The surface in play is a mostly helical patch, edged by loop, on an OST-HTH/LOTUS domain-containing protein from Pseudomonadota. A 116-residue nanobody covers it, mainly with its three binding loops, CDR1, CDR2 and CDR3. All structures and binding effects here are computed, and none is measured.

Target sequence, possibly one domain of the protein: MRGWLSSNTTDTKPPFPANFLLAALEQSSDEAGWAQLGTFGSYLTKLQPDFDSRLYGYKKLSDLVKAKTELFLTEERLAPGSTLKVLYLRAKQ

Starting nanobody: EVKLVESGGGLVQPGGSLRLSCAASGSISSLFYIGWYRQTPGKQRDLVADISRRGITIYGDSVKGRFTISRDNTKNTVYLQMNSLKPEDTAVYYCYGVGKGLKSYWGQGTQVTVSS

Backbone model:
């Protein structure tokens, strides 16, 4: 994503940035191809501060990745020493 | 380092077609994705289309159904087939790619003019 936005809010709506998201996922993934959602989100914000899942109709990034099943597989894992689950994602093959 | 060079722009009548080419000096398979933006005077650049090395394509709403992006790894080139051209497609078209470290690469641009 190059962060290109229209100079006025009604000219064009940018398409869903699937390839930017997949590139960021690849850069944030471990050797098995999985990324923790938090790490993935940090990469997105660092590289494109204007990125916000709400621009695409999702309250949280987790909602976006869970909804885009054509792009992502998600898995909840129990954090070490915790009762909290952490969301992981990978690119769908 | 990847260099991107566009070609194929020009003057065409409404309803006509053009094929833009973007040749890469390095391997295009080193890029996560590569595509096209366009810019009209006084406006920001708009995404036209991009294609990942897995073949996932994205199109801007205004070109969907009329433009087709494709890649030829053996020629290290990405193509934009532009059909049913309209005056509002008049712009400078820039090739761009994103590679390792999410580094971006931009071409110099090629002018497309759709006019009677």
């Amino acid at each position: 994503m190059r962060g290109w936005l229209s100079s006025n809010t009604t000219d064009t709506k940018p398409p869903f940035p699937a390839n930017f998201l997949l590139a960021a996922l690849e850069q944030s993934s471990d050797e098995a191809g999985w990324a923790q959602l938090g790490t993935f989100g940090s990469y997105l914000t660092k590289l494109q501060p204007d990125f916000d899942s709400r621009l695409y109709g999702y309250k949280k990034l987790s909602d976006l990745v869970k909804a885009k099943t054509e792009l992502f597989l998600t898995e909840e894992r129990l954090a070490p020493g915790s009762t909290l689950k952490v969301l992981y994602l990978r690119a769908k093959q | 380092e990847v260099k991107l060079v566009e070609s194929g722009g020009g003057l065409v009548q409404p309803g006509g077609s053009l094929r833009l080419s973007c040749a890469a000096s390095g391997s295009i398979s080193s890029l996560f994705y590569i595509g096209w933006y366009r810019q009209t005077p006084g406006k920001q650049r708009d995404l036209v289309a991009d294609i990942s090395r897995r073949g996932i394509t994205i199109y801007g709403d205004s070109v969907k159904g009329r433009f087709t992006i494709s890649r030829d790894n053996t020629k290290n080139t990405v193509y934009l087939q532009m059909n049913s051209l309209k005056p509002e497609d008049t712009a400078v078209y820039y090739c761009y790619g994103v590679g390792k470290g999410l580094k971006s690469y931009w071409g110099q641009g090629t002018q497309v003019t759709v006019s009677s």

Numbering runs sequentially along each chain, without an antibody scheme. Each step mutates the baseline, the best design so far. Mutations are always in the binder, and the target's residues are labelled as such.

## Step 1: R54K+L102M

Q: R54 in CDR2 grazes target L22, A91, K92 and Q93, while L102 in CDR3 packs against target A23, A24, Q27 and L47. What does R54K+L102M do to the interaction?

A: It is predicted to tighten it, and both mutations enter the baseline. K54 only brushes target K92 and Q93, while M102 keeps leucine's partners and adds target F20. Flexible methionine may fit this largely nonpolar patch better, though neither mutation is tested alone.

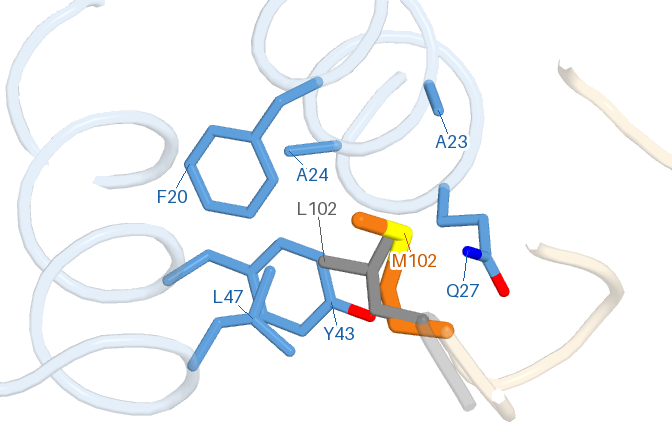
L102M beside target F20, A23, A24, Q27, Y43 and L47, with the old side chain gray, the new one orange and target residues blue. Throughout, dashed lines are the polar contacts of just the one model drawn; a bond that most other predictions lack is treated as absent in the text.

## Step 2: R53Y

Q: R53 in CDR2 forms a salt bridge with target E26. Should we prioritize R53Y when choosing binders to make?

A: No, predicted binding falls sharply, and no reliable pose emerges. Tyrosine has no positive charge to offer the glutamate, so the salt bridge is probably an anchor.

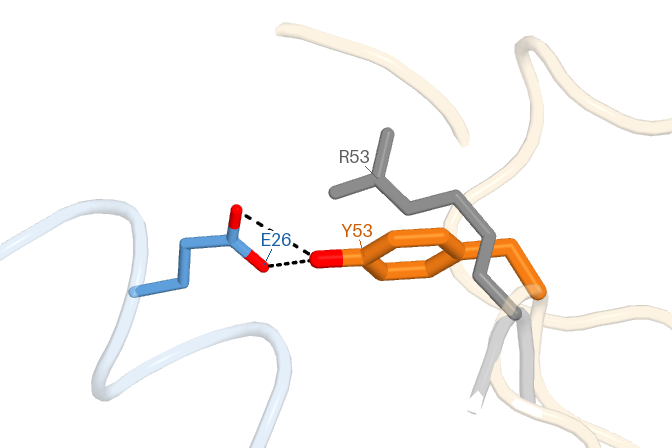
R53Y with target E26.

## Step 3: G99P

Q: G99 in CDR3 makes no lasting contact with the target. Does G99P outperform the baseline?

A: No, they are predicted to perform alike, and the baseline stays. The binder shifts, and P99 makes a backbone hydrogen bond to target Q27. Binder Y37 bonds to target Q48, and binder D50 and I58 pack against target N19. However, F32 loses target A23 and M102 loses target L47, so gains and losses may cancel.

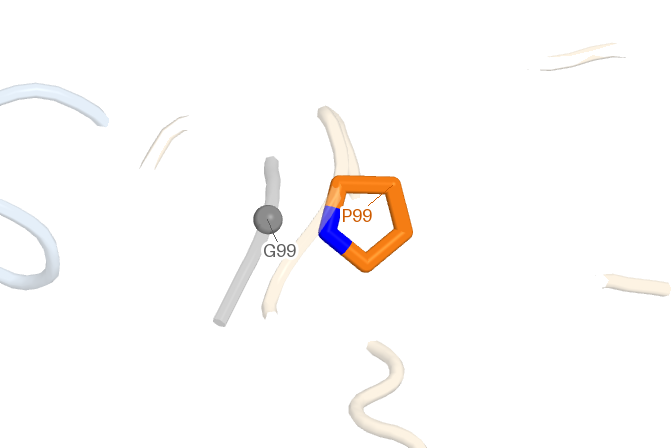
G99P, with the old binder laid onto the new pose and no target residue near enough to draw.

## Step 4: F32M+I58Y

Q: F32 in CDR1 lies against target A23, E26 and Q27, and I58 in CDR2 against target A18. Does F32M+I58Y enhance binding?

A: No, predicted binding is diminished. M32 lets go of target E26. Y58 packs on target F16 and A18 and hydrogen-bonds to the F16 backbone, while binder D50 gains packing on target N19. These added contacts do not explain the decline, and either mutation could be responsible.

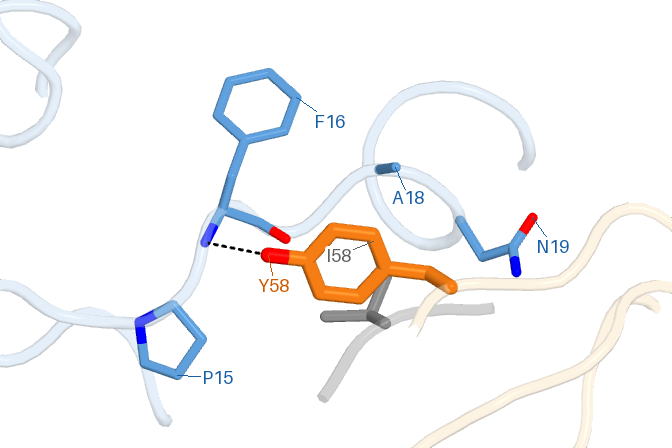
I58Y with target P15, F16, A18 and N19.

## Step 5: Y33G+R53G

Q: Y33 in CDR1 rests on target N19, F20 and A23, and R53 pairs with target E26. What would you anticipate from Y33G+R53G?

A: A steep predicted decline, with no dependable pose. Glycine has no side chain, so the aromatic packing and the salt bridge are both removed. Either loss might be enough.

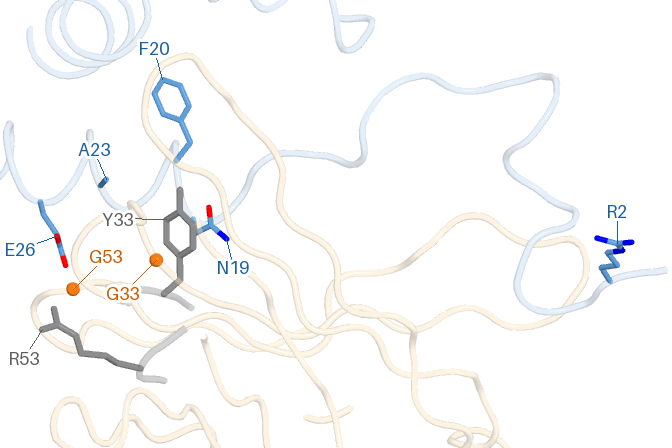
Y33G+R53G with target R2, N19, F20, A23 and E26.

## Step 6: D50S+S52P

Q: In CDR2, D50 hydrogen-bonds to target N19, which S52 barely reaches. True or false: D50S+S52P binds about as well as the baseline?

A: False; it is predicted to bind far worse, and its placement is uncertain. Serine may be too short to replace aspartate's bond, and proline may distort the loop, but the two effects cannot be separated.

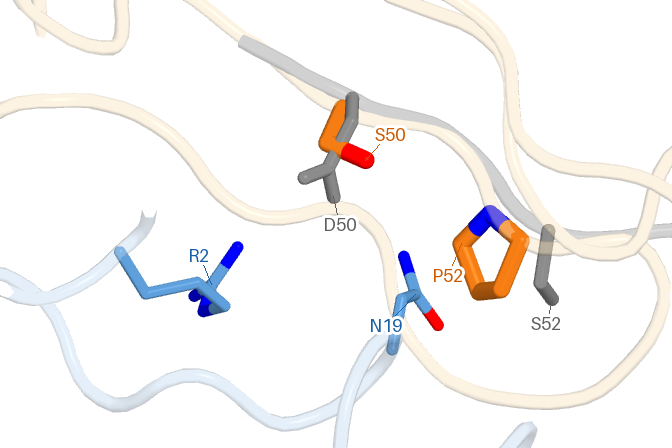
D50S+S52P laid onto the earlier design's pose, with target R2 and N19.

## Step 7: Y33W+G101Y

Q: Y33 packs against target N19, F20 and A23, and the backbone of G101 in CDR3 bonds to target Q27. How does Y33W+G101Y affect the interaction?

A: It loosens it greatly in the prediction, leaving no trustworthy pose. Tryptophan may overfill the tyrosine's space, or a ring at 101 may obstruct the backbone's close approach.

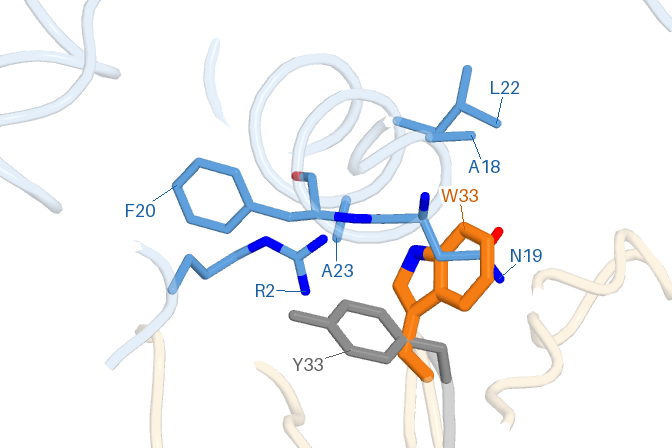
Y33W in the variant laid onto the earlier design's pose, with target R2, A18, N19, F20, L22 and A23.

## Step 8: F32L

Q: F32 touches target A23, E26 and Q27. Does F32L deserve priority?

A: Yes, predicted binding rises, and L32 joins the baseline. Leucine keeps target A23 and Q27 but no longer reaches E26. A smaller nonpolar side chain may settle more easily here, although the contacts alone do not account for the gain.

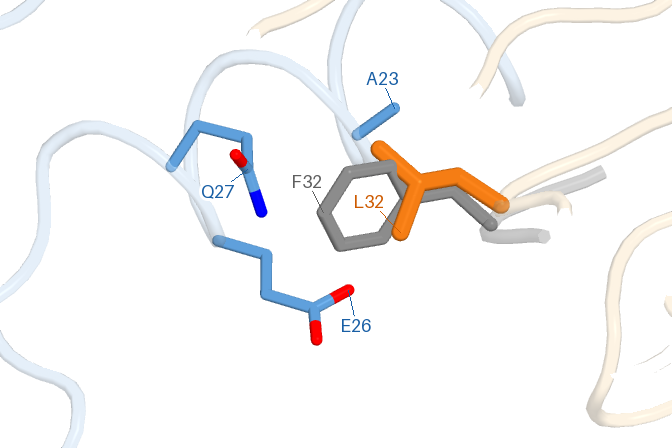
F32L with target A23, E26 and Q27.

## Step 9: Y33V

Q: Y33 spans target N19, F20 and A23. Does Y33V outperform the baseline?

A: No, it is predicted to underperform by a wide margin. V33 reaches only target N19, the binder moves, and M102 loses target F20. New contacts from binder K43 to target N8 and binder V98 to target L47 do not compensate. Tyrosine's broad ring probably covers the helix as a short, branched side chain cannot.

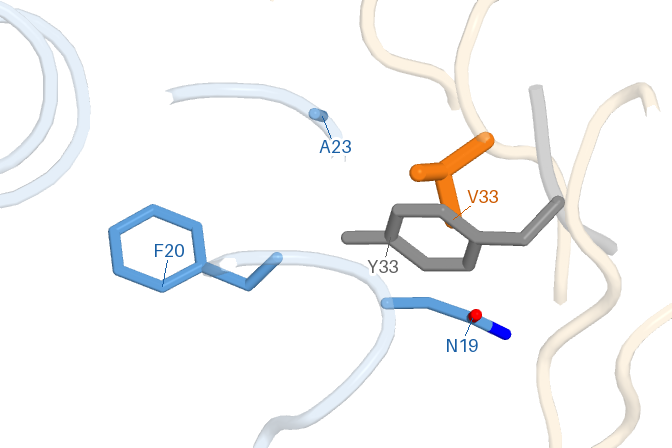
Y33V with target N19, F20 and A23.

## Step 10: S52Y

Q: S52 only skims target N19. Is binding enhanced by S52Y?

A: No, it is greatly diminished in the model. Yet Y52 packs against target N19, L22 and A23 and hydrogen-bonds to both the L22 backbone and E26. The contacts do not explain this result. Perhaps the ring crowds its neighbours or competes with binder R53 for the glutamate.

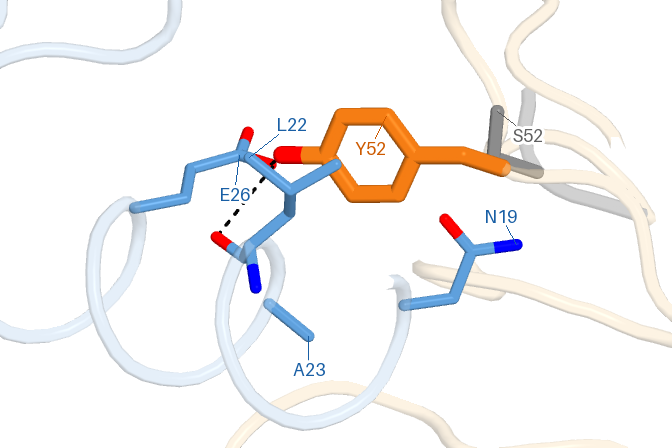
S52Y with target N19, L22, A23 and E26.

## Step 11: L32N+G101S

Q: L32 sits on target A23 and Q27, and G101 makes a backbone bond to that same Q27. What should we expect from L32N+G101S?

A: A decline in predicted binding. N32 keeps only target A23, and S101 has no stable contact. The backbone of binder K100 takes over bonding to target Q27, while binder Y37 loses target W4. Weaker packing from polar asparagine, or a loop reshaped by losing glycine, could be the cause.

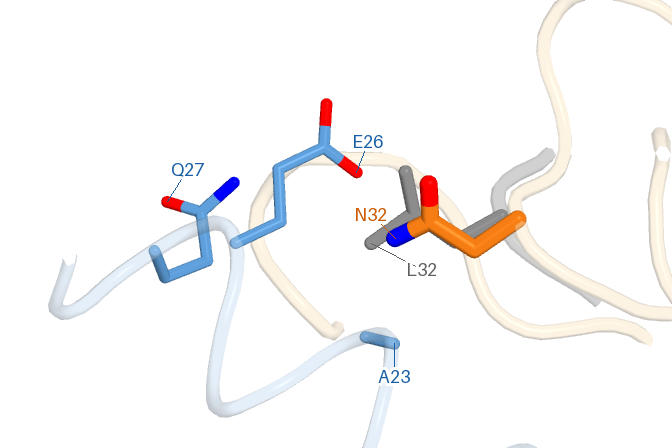
L32N with target A23, E26 and Q27.

## Step 12: I58V

Q: I58 now packs against target P15 and A18. True or false: I58V and the baseline bind about equally?

A: False; the variant is predicted to bind better and becomes the baseline. V58 keeps both partners, the pose shifts, and binder Y37 leaves target W4. With no contact gained, the reason is uncertain, but trimming one carbon may let the binder seat more comfortably.

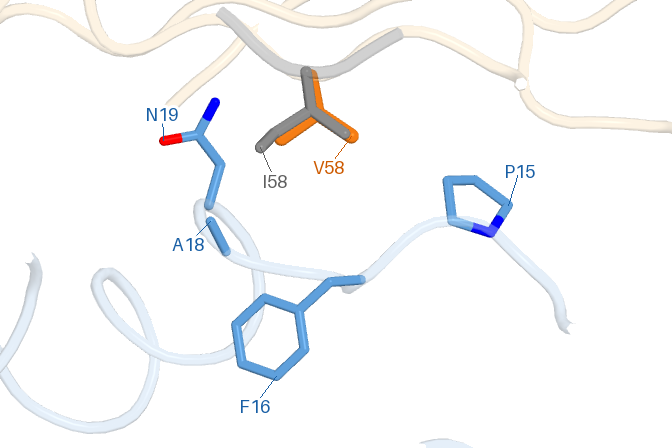
I58V with target P15, F16, A18 and N19.

## Step 13: V58A

Q: V58 rests against target P15 and A18. What does V58A do to the interaction?

A: It is predicted to loosen it. A58 merely grazes target F16 and N19, and as the pose shifts, binder D50 gains packing on target N19 while binder I56 loses it. Alanine seems too small to fill the space, which suggests valine is near the best size.

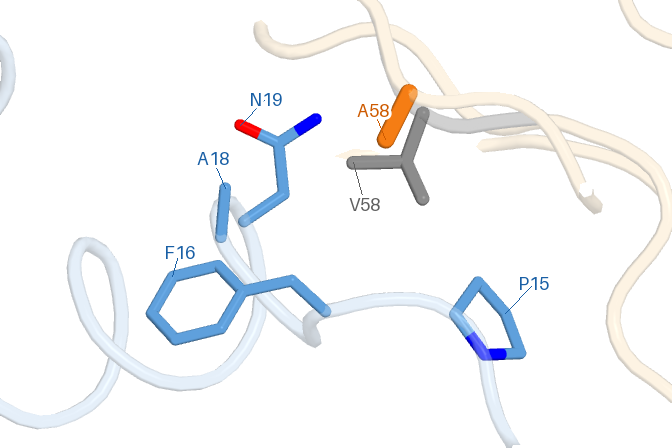
V58A with target P15, F16, A18 and N19.

## Step 14: M102Y

Q: M102 nestles among target F20, A23, A24, Q27, Y43 and L47. Should M102Y be a priority?

A: No, predicted binding drops a long way. The binder repositions, and Y102 touches only target K46 and L47. A rigid ring with a polar tip probably cannot enter the space that accepts leucine and methionine.

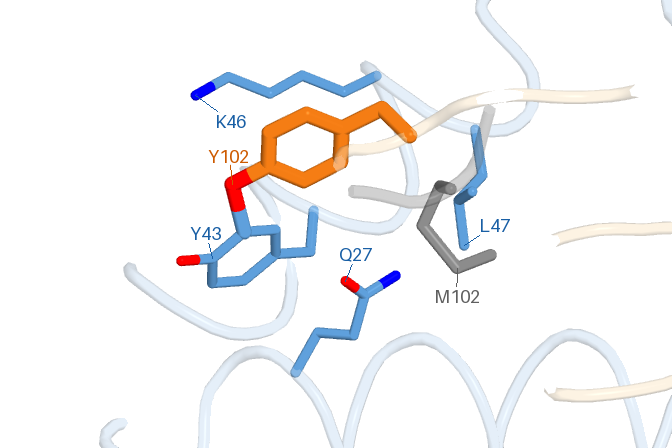
M102Y, with the old binder laid onto the new pose, beside target Q27, Y43, K46 and L47.

## Step 15: L32F+K100T

Q: L32 contacts target A23 and Q27, while K100 in CDR3 just brushes target Q27. Does L32F+K100T beat the baseline?

A: No, it is predicted to underperform. F32 regains target E26, T100 stays peripheral, and the shifted pose brings binder V98 onto target L47. The direction agrees with step 8, but two residues change, and the contacts offer no clear cause.

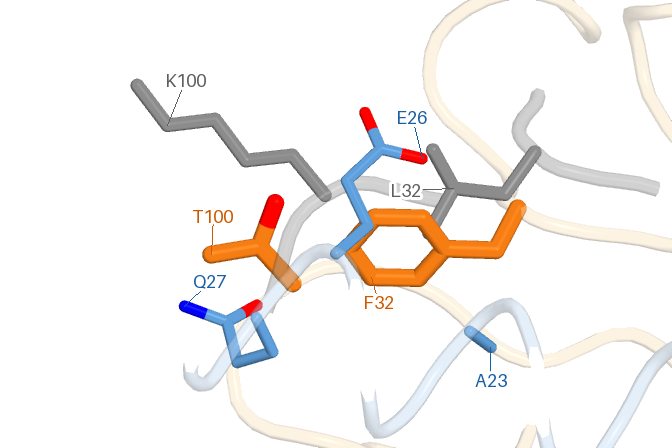
L32F+K100T with target A23, E26 and Q27.

## Step 16: K54R+K100T

Q: K54 lightly touches target Q93, as K100 does target Q27. Does K54R+K100T enhance binding?

A: No, predicted binding is essentially unaltered, so the baseline stands. R54 hydrogen-bonds to the backbone of target K92, and T100 still hardly meets the target. Both positions lie at the rim, where an exposed hydrogen bond competes with water and may add little.

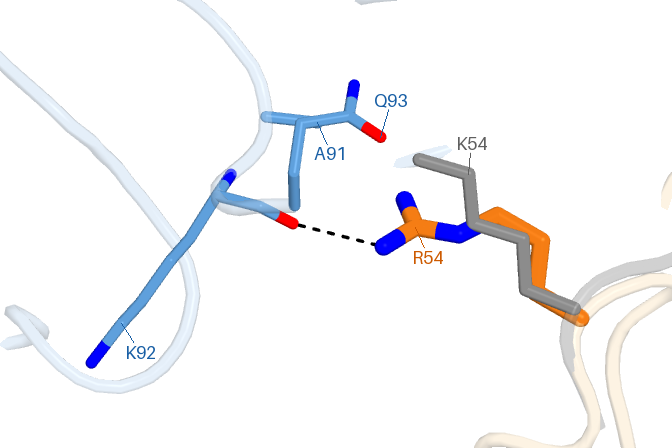
K54R with target A91, K92 and Q93.

## Step 17: S52N+K100T

Q: S52 makes only glancing contact with target N19, and K100 with target Q27. What would you anticipate from S52N+K100T?

A: A predicted improvement, and both mutations are carried forward. N52 packs against target N19 and hydrogen-bonds to it, while T100 remains marginal. Binder V98 gains target L47, and binder I56 loses its packing on target N19. Asparagine plausibly offers more reach than serine without tyrosine's bulk, though its contribution is not isolated from that of K100T.

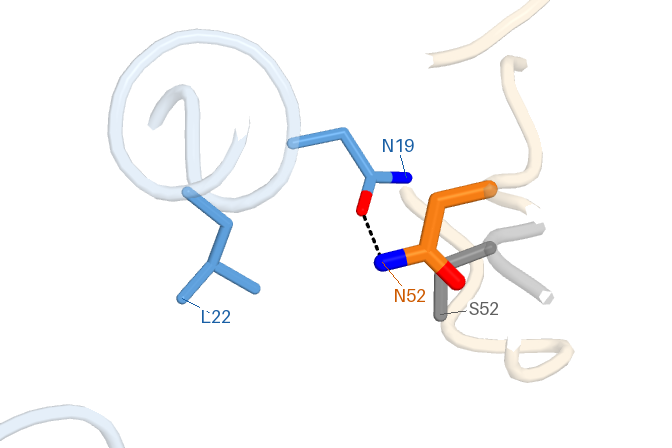
S52N with target N19 and L22.

## Step 18: L32R+S104W

Q: L32 packs on target A23 and Q27, and S104 in CDR3 barely meets target L47. True or false: L32R+S104W binds about as well as the baseline?

A: False; predicted binding is much worse. R32 packs against target A23, E26 and Q27, forming a salt bridge with E26 and a hydrogen bond with Q27. W104 lands on target M1, the pose shifts, and binder V98 loses target L47. Either large side chain may push the binder out of position, outweighing the new bonds.

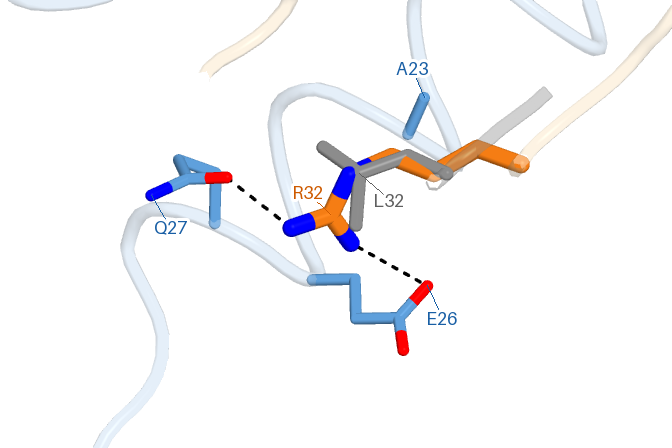
L32R with target A23, E26 and Q27.

## Step 19: L32F

Q: L32 still lies against target A23 and Q27. What does L32F alone do to the interaction?

A: Nothing notable; the predicted interaction holds, and the baseline keeps leucine. F32 adds contact with target E26 to no evident benefit. Leucine's advantage in step 8 therefore seems to depend on the surrounding residues, which have since changed.

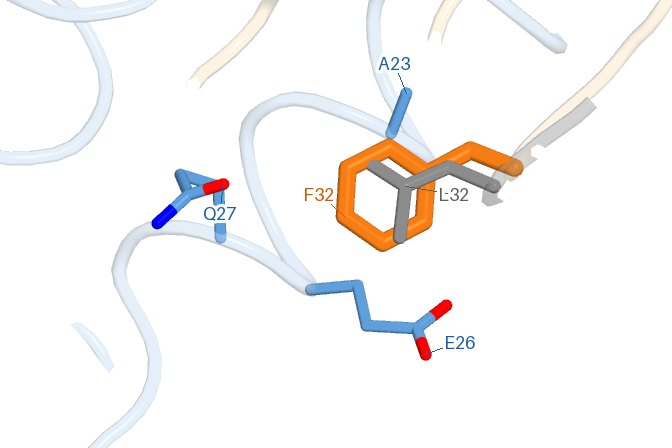
L32F with target A23, E26 and Q27.

## The resulting design

The best design is the one from step 17, carrying F32L+S52N+R54K+I58V+K100T+L102M. It is predicted to bind far better than the starting nanobody, with a confidently modelled interface.

Its sequence: EVKLVESGGGLVQPGGSLRLSCAASGSISSLLYIGWYRQTPGKQRDLVADINRKGITVYGDSVKGRFTISRDNTKNTVYLQMNSLKPEDTAVYYCYGVGTGMKSYWGQGTQVTVSS

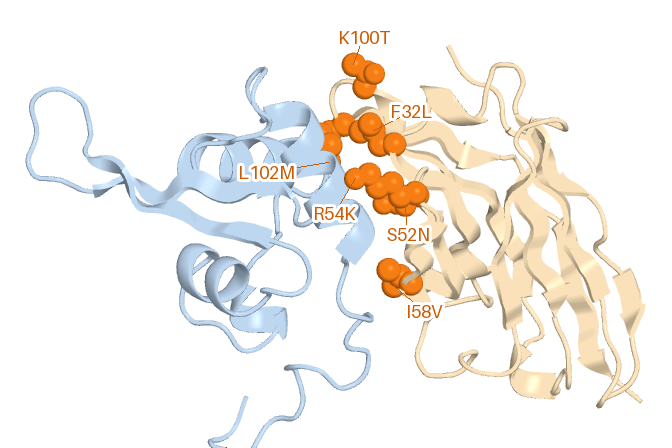
The whole final complex, with the target pale blue, the binder pale orange and side chains that differ from the start as orange spheres.

## What this target wants

The predictions favor a binder that combines polar anchors with close packing along the target helix from A18 to Q27. Target N19 takes hydrogen bonds from binder D50, N52 and the I56 backbone. Target E26 pairs with the positive charge of R53, and target Q27 bonds to the backbone of G101, though that glycine is only ever changed alongside another residue.

For packing, the predictions favor tyrosine at binder position 33, over target N19, F20 and A23, and flexible methionine at 102, between target F20, A23, A24, Q27, Y43 and L47. Binder V98 also covers target L47. Valine suits position 58 against target P15 and A18, with the binder's framework L47 also resting on target P15. Position 32 does best with a nonpolar side chain, leucine matching or beating phenylalanine, while rim positions 54 and 100 appear more tolerant.

The predictions argue against losing the charge at 53, shrinking 33, cutting 58 down to alanine, or placing tyrosine at 52 or 102. Extra contacts repeatedly fail to raise predicted binding, so a side chain that fits the available space is a better bet than one that simply touches more of the target.